# Mutating a nanobody against an actinomycete 5-hydroxyisourate hydrolase

Target, 5-hydroxyisourate hydrolase: MTDSLVDSPRLAAIAGPTTSLTTHILDLALGRPAVGVEIRLERHDPPDWSLVCTGVTGSDGRITTWSAPVGPGTYRLVADSGAYFEATSRPTFYPEITIQIRLESLPHYHVPILLSPYSYSTYLGS

Starting nanobody: DVQLQASGGGSVQAGGSLRLSCVASQNIFEYYVVGWYRQVPGSQRERVALIDKDIIVVAGSVEGRFTISRDNAKNSIYLQMNNLKPEDSAVYYCRASSSREYWGQGTQVTVSS

A model of the two together, with the target as the first chain:
């Protein structure tokens, strides 16, 4: 198991073609994970955006593995908040949520989203 | 290029059942987010059911009545619709999404009271 023995500072300095990107959505109105939120991961390839892959939050509200490699670059997470709230008959101000992020030299990035029908926030987690 | 062909729609009385099928021209359903949406004229498409890996999500309005399934060997997904109601009348579209997004052309479901 080479991954468990790799010195993280040296691996980060080399900056390989992939990095780990995870996200977690919490439904603050219900106080629980937001399950079944579809998220498109798009890469900024100026002047356009390219679809990298699509995922759905699991029973813990997380996406921890994407079906395509994720590497350094500018990305956006486009979450279908509208369909999520509609499934439980709740109105929302947000038919979708777009969060643009910059992935650089770190081996791992975590992007939590705190979601309510009329408010959301996000931050760089760990 | 990948094409999705939806079928199985039709007219049925309330309380009846229908099974929708969506066949892909290539073997793409194993790793894609796959599912069914429906649209009534003048409204946006709404999500009915999805499968992503082992995650199944079903809309609250059809929970317990509709079941989504996937058969990778046949490049197909299905929607079993039981205890149909007039408000289920819509055009049903299948969808598959990963690095590309594909939609079927739709199949009409009409439920009469």
């Amino acid at each position: 198991m080479t991954d468990s023995l790799v010195d993280s500072p040296r691996l980060a300095a080399i900056a390989g073609p992939t990095t780990s990107l995870t996200t977690h959505i919490l439904d603050l109105a219900l106080g629980r994970p937001a399950v079944g939120v579809e998220i498109r991961l798009e890469r900024h390839d100026p002047p356009d955006w390219s679809l990298v892959c699509t995922g759905v939050t699991g029973s813990d509200g997380r996406i921890t593995t994407w079906s395509a490699p994720v590497g350094p670059g500018t990305y956006r997470l486009v979450a279908d908040s509208g369909a999520y709230f509609e499934a439980t008959s709740r109105p929302t101000f947000y038919p979708e949520i777009t969060i643009q992020i910059r992935l650089e030299s770190l081996p791992h990035y975590h992007v939590p989203i705190l979601l309510s029908p009329y408010s959301y926030s996000t931050y760089l987690g760990s | 290029d990948v094409q999705l062909q939806a079928s199985g729609g039709g007219s049925v009385q309330a309380g009846g059942s229908l099974r929708l099928s969506c066949v892909a021209s290539q073997n793409i359903f194993e790793y894609y987010v796959v599912g069914w949406y429906r649209q009534v004229p003048g409204s946006q498409r709404e999500r009915v059911a999805l499968i992503d890996k082992d995650i199944i999500v079903v809309a609250g309005s059809v929970e317990g009545r509709f079941t989504i399934s996937r058969d990778n060997a046949k490049n197909s997904i299905y929607l079993q619709m039981n205890n149909l109601k007039p408000e289920d009348s819509a055009v049903y579209y299948c969808r598959a999404s990963s690095s590309r997004e594909y939609w079927g052309q739709g199949t009409q479901v009409t439920v009469s009271s």

The site lay across the target's Gly36–Glu38 and Leu51–Gly58 strand segments, flanked by the loop carrying Ser67 and the helix carrying Ala83, Glu86 and Ala87. The binder's three variable loops, CDR1 to CDR3, all touched it, as did some framework residues. Numbering runs sequentially along each chain, with no antibody scheme.

Every structure and every change in binding here was computed, and none was checked by measurement. Each variant was compared with the working design, meaning the best one up to that point.

## CDR3 along the Thr54 strand

The first variant was S97W. The binder's Ser97 had hydrogen-bonded to the target's Thr54 and packed against it. This variant scored far below the starting design and could not be placed reliably on the target. Tryptophan removed the hydroxyl and was probably too bulky for this spot.

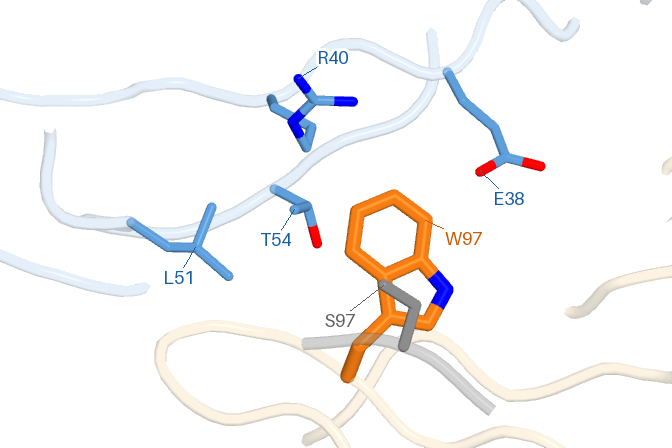
S97W near the target's Glu38, Arg40, Leu51 and Thr54, with the old side chain gray, the new one orange and target residues blue. Dashes in these pictures mark polar contacts in a single prediction; the text goes by what most predictions agree on, which may be fewer bonds.

S99T changed a CDR3 serine that only brushed the target's Leu51, Val52 and Cys53. It scored far above the starting design and became the working design. Thr99 added light contact with the target's Ser67 and Ala68. Farther away, the backbone of the binder's Gly60 and Ser61 gained hydrogen bonds to the target's Glu86, while the binder's Asp52 lost its bond to the target's Val56 backbone. Threonine's branched side chain may have steadied CDR3 and helped seat the whole binder, since its own contacts explained little.

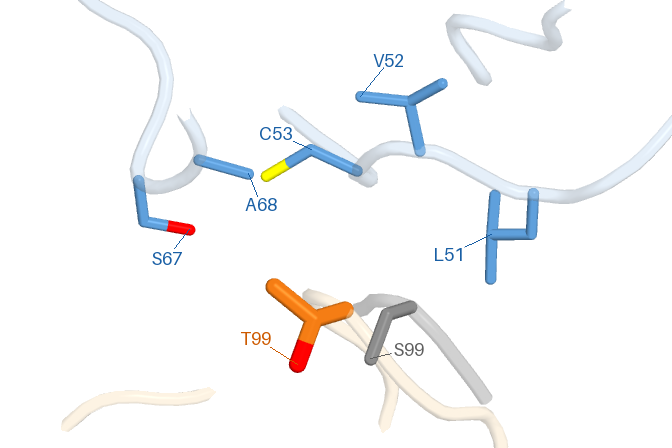
S99T beside the target's Leu51, Val52, Cys53, Ser67 and Ala68.

## CDR2 from the strands to the helix

L50G/D52N/S97N altered the binder's Leu50, which grazed the target's Glu38 and Val56, Asp52, which rested on Val56, and Ser97, the partner of Thr54. The combination fell far below the working design, with no dependable binding arrangement. Glycine may have left a cavity and asparagine may have fitted poorly against Thr54, but the effects could not be separated.

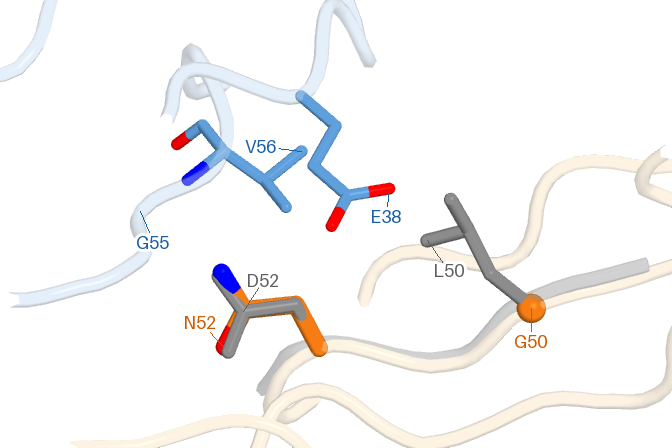
D52N and L50G, overlaid on the earlier pose, near the target's Glu38, Gly55 and Val56.

In I55T, the mutated isoleucine had been lying against the target's Gly58. The score came in far below the working design's. Thr55 only skimmed the surrounding surface, and although the binder's Asp52 regained its hydrogen bond, Gly60 and Ser61 lost bonds to the target's Glu86. A glycine leaves its backbone exposed, and the smaller, more polar threonine probably covered it less well.

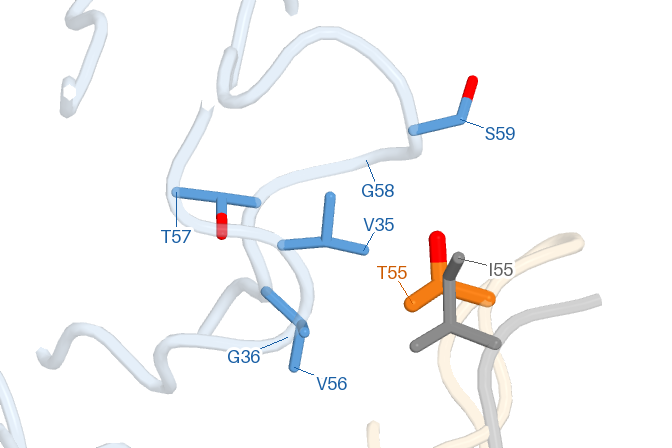
I55T near the target's Val35, Gly36, Val56, Thr57, Gly58 and Ser59.

A59N replaced an alanine in faint contact with the target's Glu86 and Ala87. It scored far below the working design. Asn59 touched those residues just as faintly, while the bonds from the binder's Gly60 and Ser61 to Glu86 vanished and the binder's Glu46 came near that same negative charge. Asparagine was probably too large to let this stretch settle against the helix.

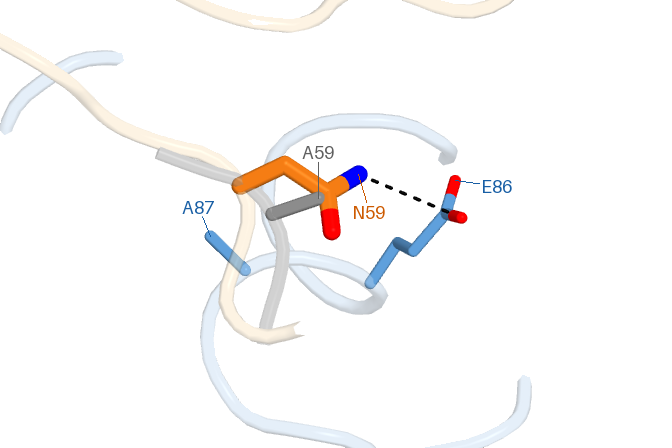
A59N beside the target's Glu86 and Ala87.

## The strand face from Glu38 to Ser67

V33T/S98L/T99W combined mutations in CDR1 and CDR3. Val33 had packed on the target's Thr54 and Val56, Ser98 had bonded to Thr54 backbone to backbone and also to Ser67, and Thr99 had lightly touched the area around Cys53. The variant landed far below the working design, its position on the target uncertain. Added polarity at 33 or added bulk in CDR3 could each have contributed.

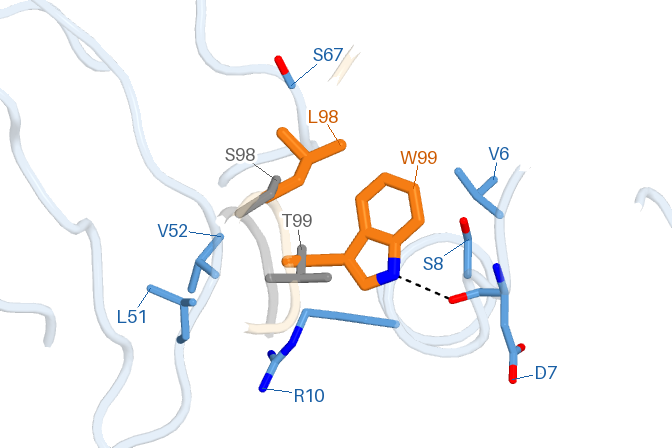
T99W and S98L with the target's Val6, Asp7, Ser8, Arg10, Leu51, Val52 and Ser67.

Next came R95Q/S98R/E101D. The binder's Arg95 had formed a salt bridge with the target's Glu38, Ser98 had bonded to Thr54 and Ser67, and Glu101 had just reached Leu51. This set also scored far below the working design and yielded no trustworthy complex. Neutral glutamine cannot form a salt bridge, though the other mutations may have shared the blame.

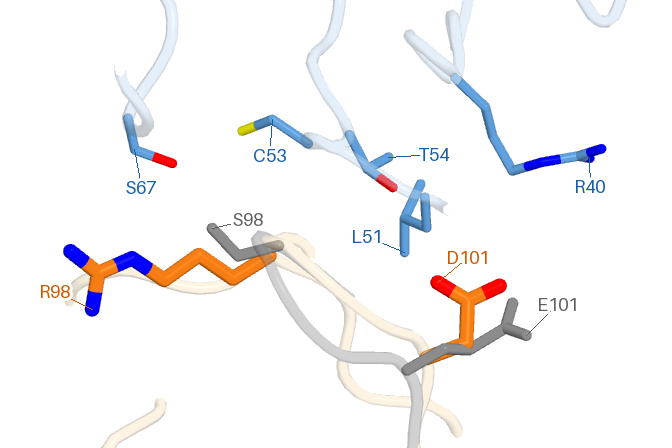
S98R and E101D, overlaid on the earlier pose, near the target's Arg40, Leu51, Cys53, Thr54 and Ser67.

V57M lengthened the CDR2 side chain that sat on the target's Gly36. Its score was far below the working design's, and no clear pose emerged. Compact valine presumably fitted a shallow space that methionine overfilled.

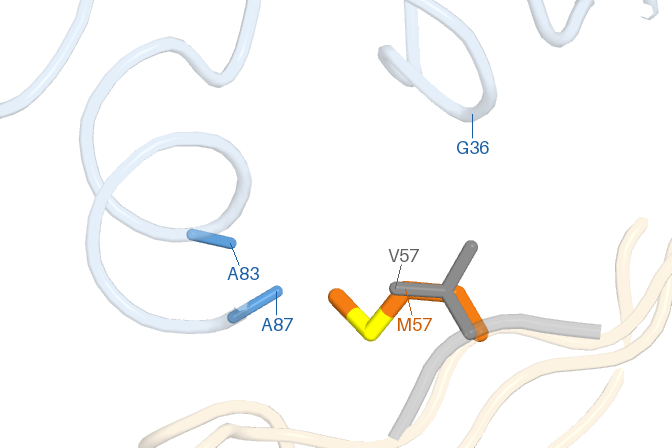
V57M, overlaid on the earlier pose, near the target's Gly36, Ala83 and Ala87.

E101M swapped out the CDR3 glutamate at the fringe of the target's Leu51. The variant ranked far below the working design. Met101 did pack on Leu51, and the binder's Leu50 and Asp52 gained contacts too, but its Gly60 lost the bond to the target's Glu86 backbone. The contacts did not fully explain so large a drop, and extra hydrophobic packing was evidently no guarantee of a better score.

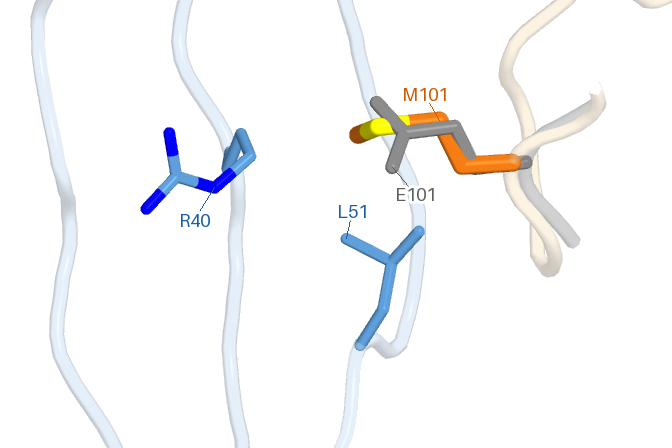
E101M near the target's Arg40 and Leu51, with the old binder overlaid on the new pose.

R95I changed only the arginine paired with the target's Glu38. It scored far below the working design, without a credible docking position. Isoleucine has neither arginine's reach nor its charge, so this was the most direct evidence that the salt bridge mattered.

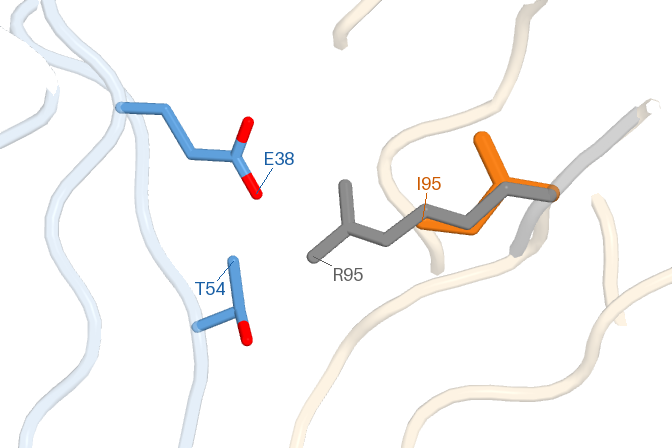
R95I, overlaid on the earlier pose, near the target's Glu38 and Thr54.

V33L/A59T/R95F touched all three loops: Val33 over the target's Thr54 and Val56, Ala59 beside Glu86 and Ala87, and Arg95 opposite Glu38. The result was far below the working design, and the binding mode was unresolved. Losing the salt bridge could have been enough, so little was learned about the other two mutations.

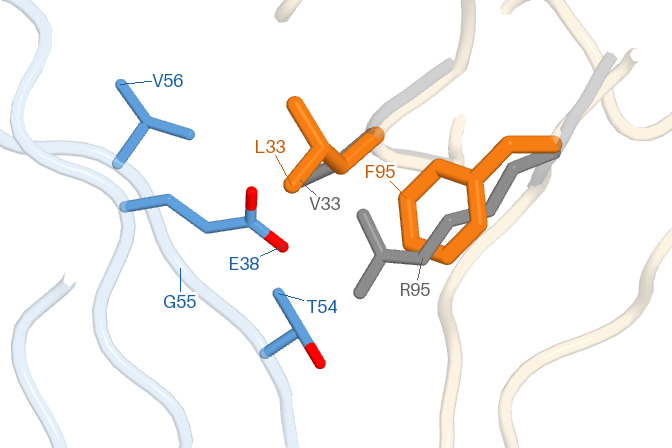
V33L and R95F, overlaid on the earlier pose, near the target's Glu38, Thr54, Gly55 and Val56.

S98D put a carboxylate where serine had bonded to the target's Thr54 and Ser67. This scored far below the working design and gave no reliable structure of the complex. Aspartate cannot donate a hydrogen bond as a hydroxyl does, and its charge may have been costly to bury.

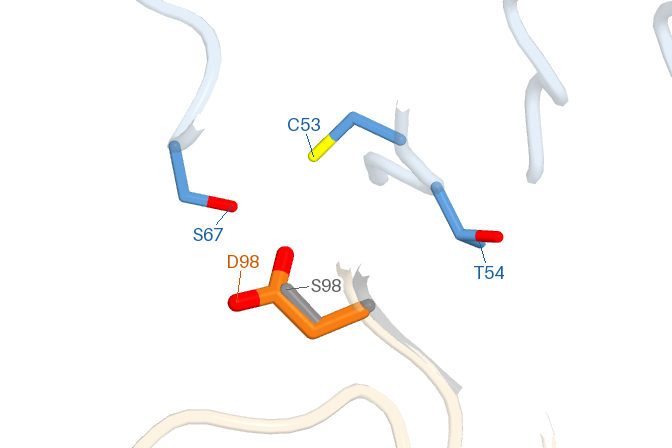
S98D, overlaid on the earlier pose, near the target's Cys53, Thr54 and Ser67.

## The patch around Gly55 and Val56

D52Q extended and neutralized the binder's aspartate resting on the target's Val56. It scored below the working design. Gln52 hydrogen-bonded to the backbone of the target's Thr54 and Val56, but the pose shifted. The binder's Gly60 and Ser61 lost their bonds to the target's Glu86, which its Glu46 now approached. The local gain seemed to cost the fit at the helix.

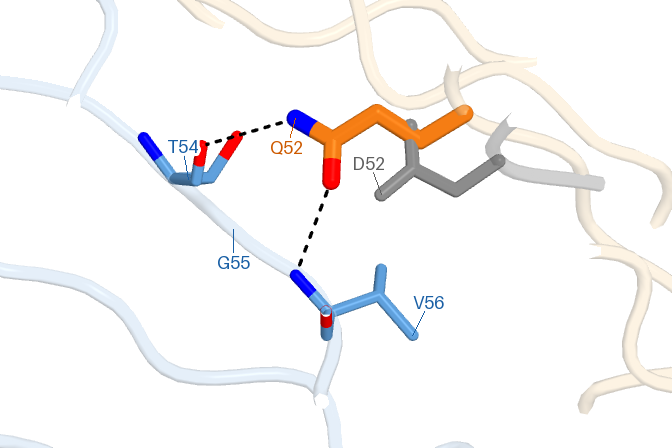
D52Q beside the target's Thr54, Gly55 and Val56.

D52Y/I55H/S98R replaced the binder residues touching the target's Val56, Gly58 and Thr54/Ser67, respectively. Together they scored far below the working design. Tyr52 packed on Gly55 and Val56, His55 stayed on Gly58, and Arg98 kept the Thr54 bond while engaging the Ser67 backbone. However, the binder's Arg47 left the target's Ala83, and bonds to Glu86 were lost. The larger side chains may have levered the binder away from the helix.

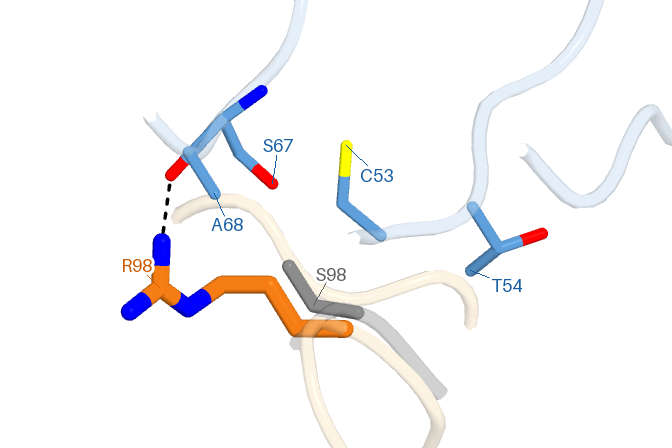
S98R, from the triple variant, near the target's Cys53, Thr54, Ser67 and Ala68.

D52Y was then tried alone, again replacing the aspartate on the target's Val56. It scored above the working design and took its place. Tyr52 covered the target's Gly55 and Val56 with no contacts lost elsewhere. A flat ring probably suited this surface better than a short, charged side chain. That pointed to I55H, S98R or their combination as the trouble in the previous variant.

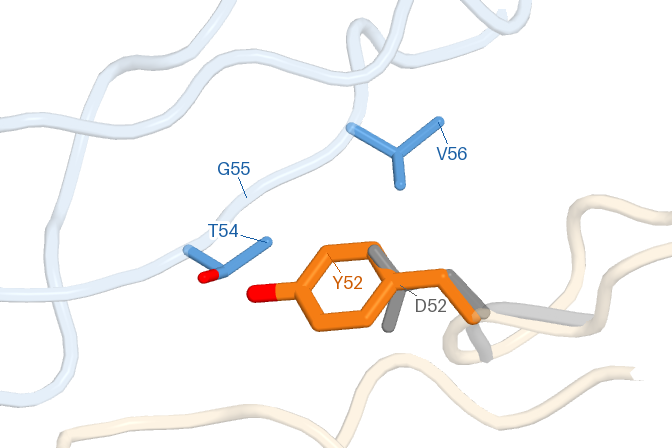
D52Y beside the target's Thr54, Gly55 and Val56.

## The center and rim of the interface

S97K replaced the serine bonded to the target's Thr54. The variant scored far below the working design, which now carried S99T and D52Y. Lys97 gave up that bond, packed on the target's Leu51 and approached its positively charged Arg40, and bonds to Glu86 were lost as well. Repulsion probably contributed, and as with tryptophan, a long side chain seemed unable to do serine's job.

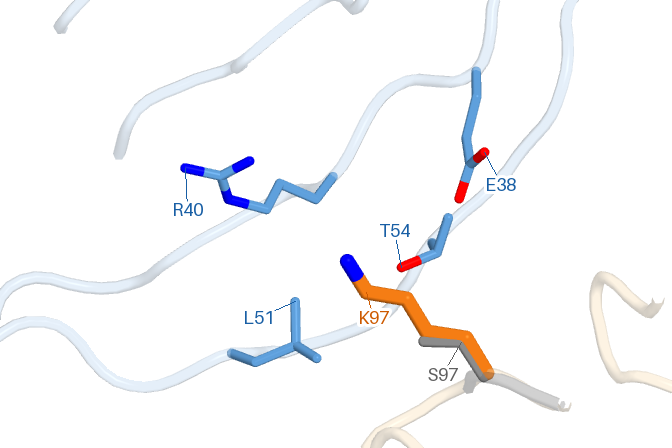
S97K near the target's Glu38, Arg40, Leu51 and Thr54, with the old binder overlaid on the new pose.

I55K/R95M/R100K changed the binder's Ile55 on the target's Gly58, Arg95 opposite Glu38, and Arg100, which grazed Leu51. The score dropped far below the working design's, and placement was again uncertain. This was consistent with a need for the salt bridge, although either lysine could have added to the loss.

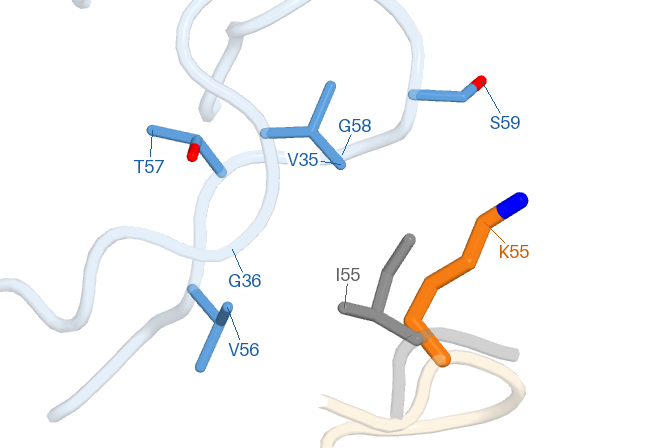
I55K, overlaid on the earlier pose, near the target's Val35, Gly36, Val56, Thr57, Gly58 and Ser59.

In Y31T/V34A/A59S, the binder's Tyr31 had been packing on the target's Ser67, Val34 had made no lasting contact, and Ala59 had brushed Glu86 and Ala87. This variant scored above the working design, and all three mutations were carried forward. Neither Thr31 nor Ala34 held a contact with the target. The binder's Ser59 hydrogen-bonded to Glu86 and its Leu50 packed on Glu38 and Val56, though Ser61 lost its bond. Serine may have been small enough to fit where asparagine had not, but no variant isolated its contribution.

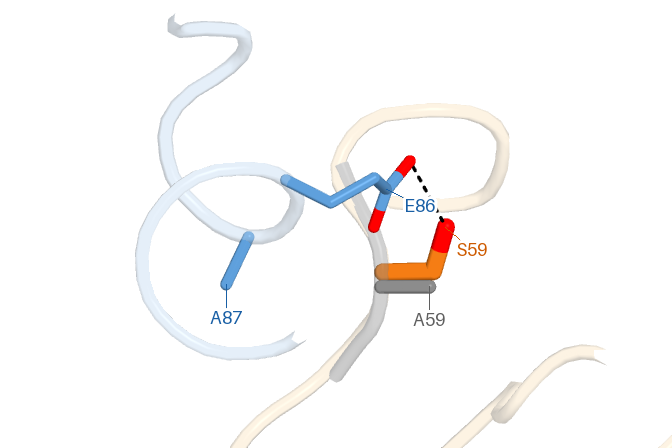
A59S, from the triple variant, beside the target's Glu86 and Ala87.

S98Y put a ring on the CDR3 position bonded to the target's Thr54 and Ser67. It scored below the working design. Tyr98 kept the backbone bond and packed on Cys53 and Ser67, but no longer hydrogen-bonded to Ser67. Elsewhere, the binder's Ser61 regained its bond and Ile55 moved from the target's Gly58 to Val56. The added packing apparently did not repay what was lost.

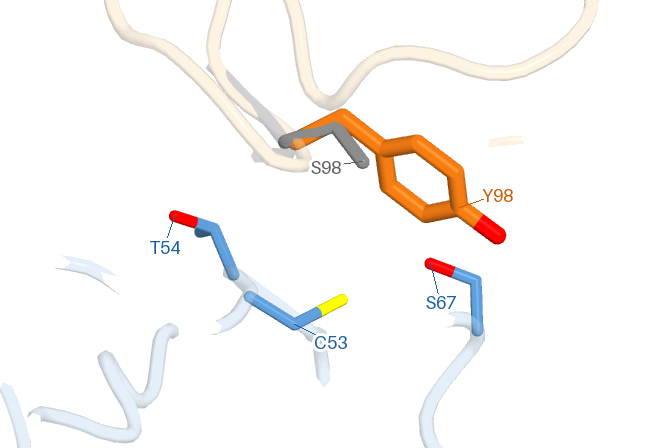
S98Y near the target's Cys53, Thr54 and Ser67.

## The whole interface

The best design carried Y31T/V34A/D52Y/A59S/S99T. It scored far above the starting nanobody, with a confidently predicted interface.

Final sequence: DVQLQASGGGSVQAGGSLRLSCVASQNIFETYVAGWYRQVPGSQRERVALIYKDIIVVSGSVEGRFTISRDNAKNSIYLQMNNLKPEDSAVYYCRASSTREYWGQGTQVTVSS

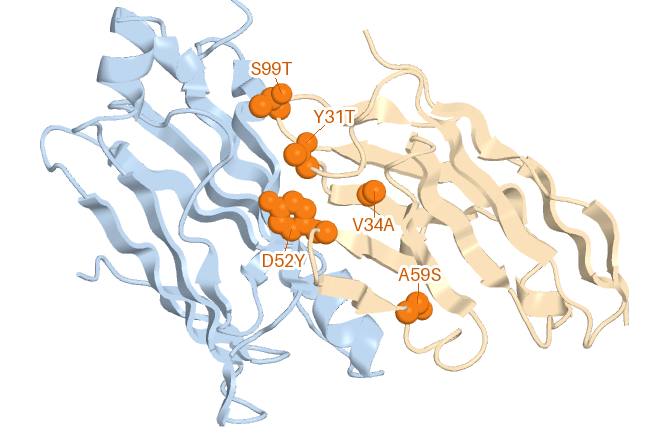
The final complex, with the target pale blue, the binder pale orange and side chains that differ from the start as orange spheres.

The predictions favored a polar core in CDR3: Arg95 paired with the target's Glu38, and small serines at 97 and 98 bonded to Thr54 and Ser67. Threonine was preferred over serine at 99, probably for an indirect effect on the fit.

Beside that core, they favored nonpolar cover for the target's strands. The binder's Val33 lay over Thr54 to Val56, Leu50 against Glu38 and Val56, Tyr52 on Val56, Ile55 on Gly58 and Val57 on Gly36. Positions 33 and 50 were never mutated alone, so their preferences remained less certain. At the helix, the favored arrangement was a small residue at 59, with Gly60 close enough to bond to the target's Glu86 through its backbone.

The predictions argued against removing the charge at 95, putting bulk or charge at 97 or 98, shrinking Ile55, lengthening Val57 or placing methionine at 101. New local contacts generally did not improve predicted binding when they came at the expense of the backbone bonds to the target's Glu86.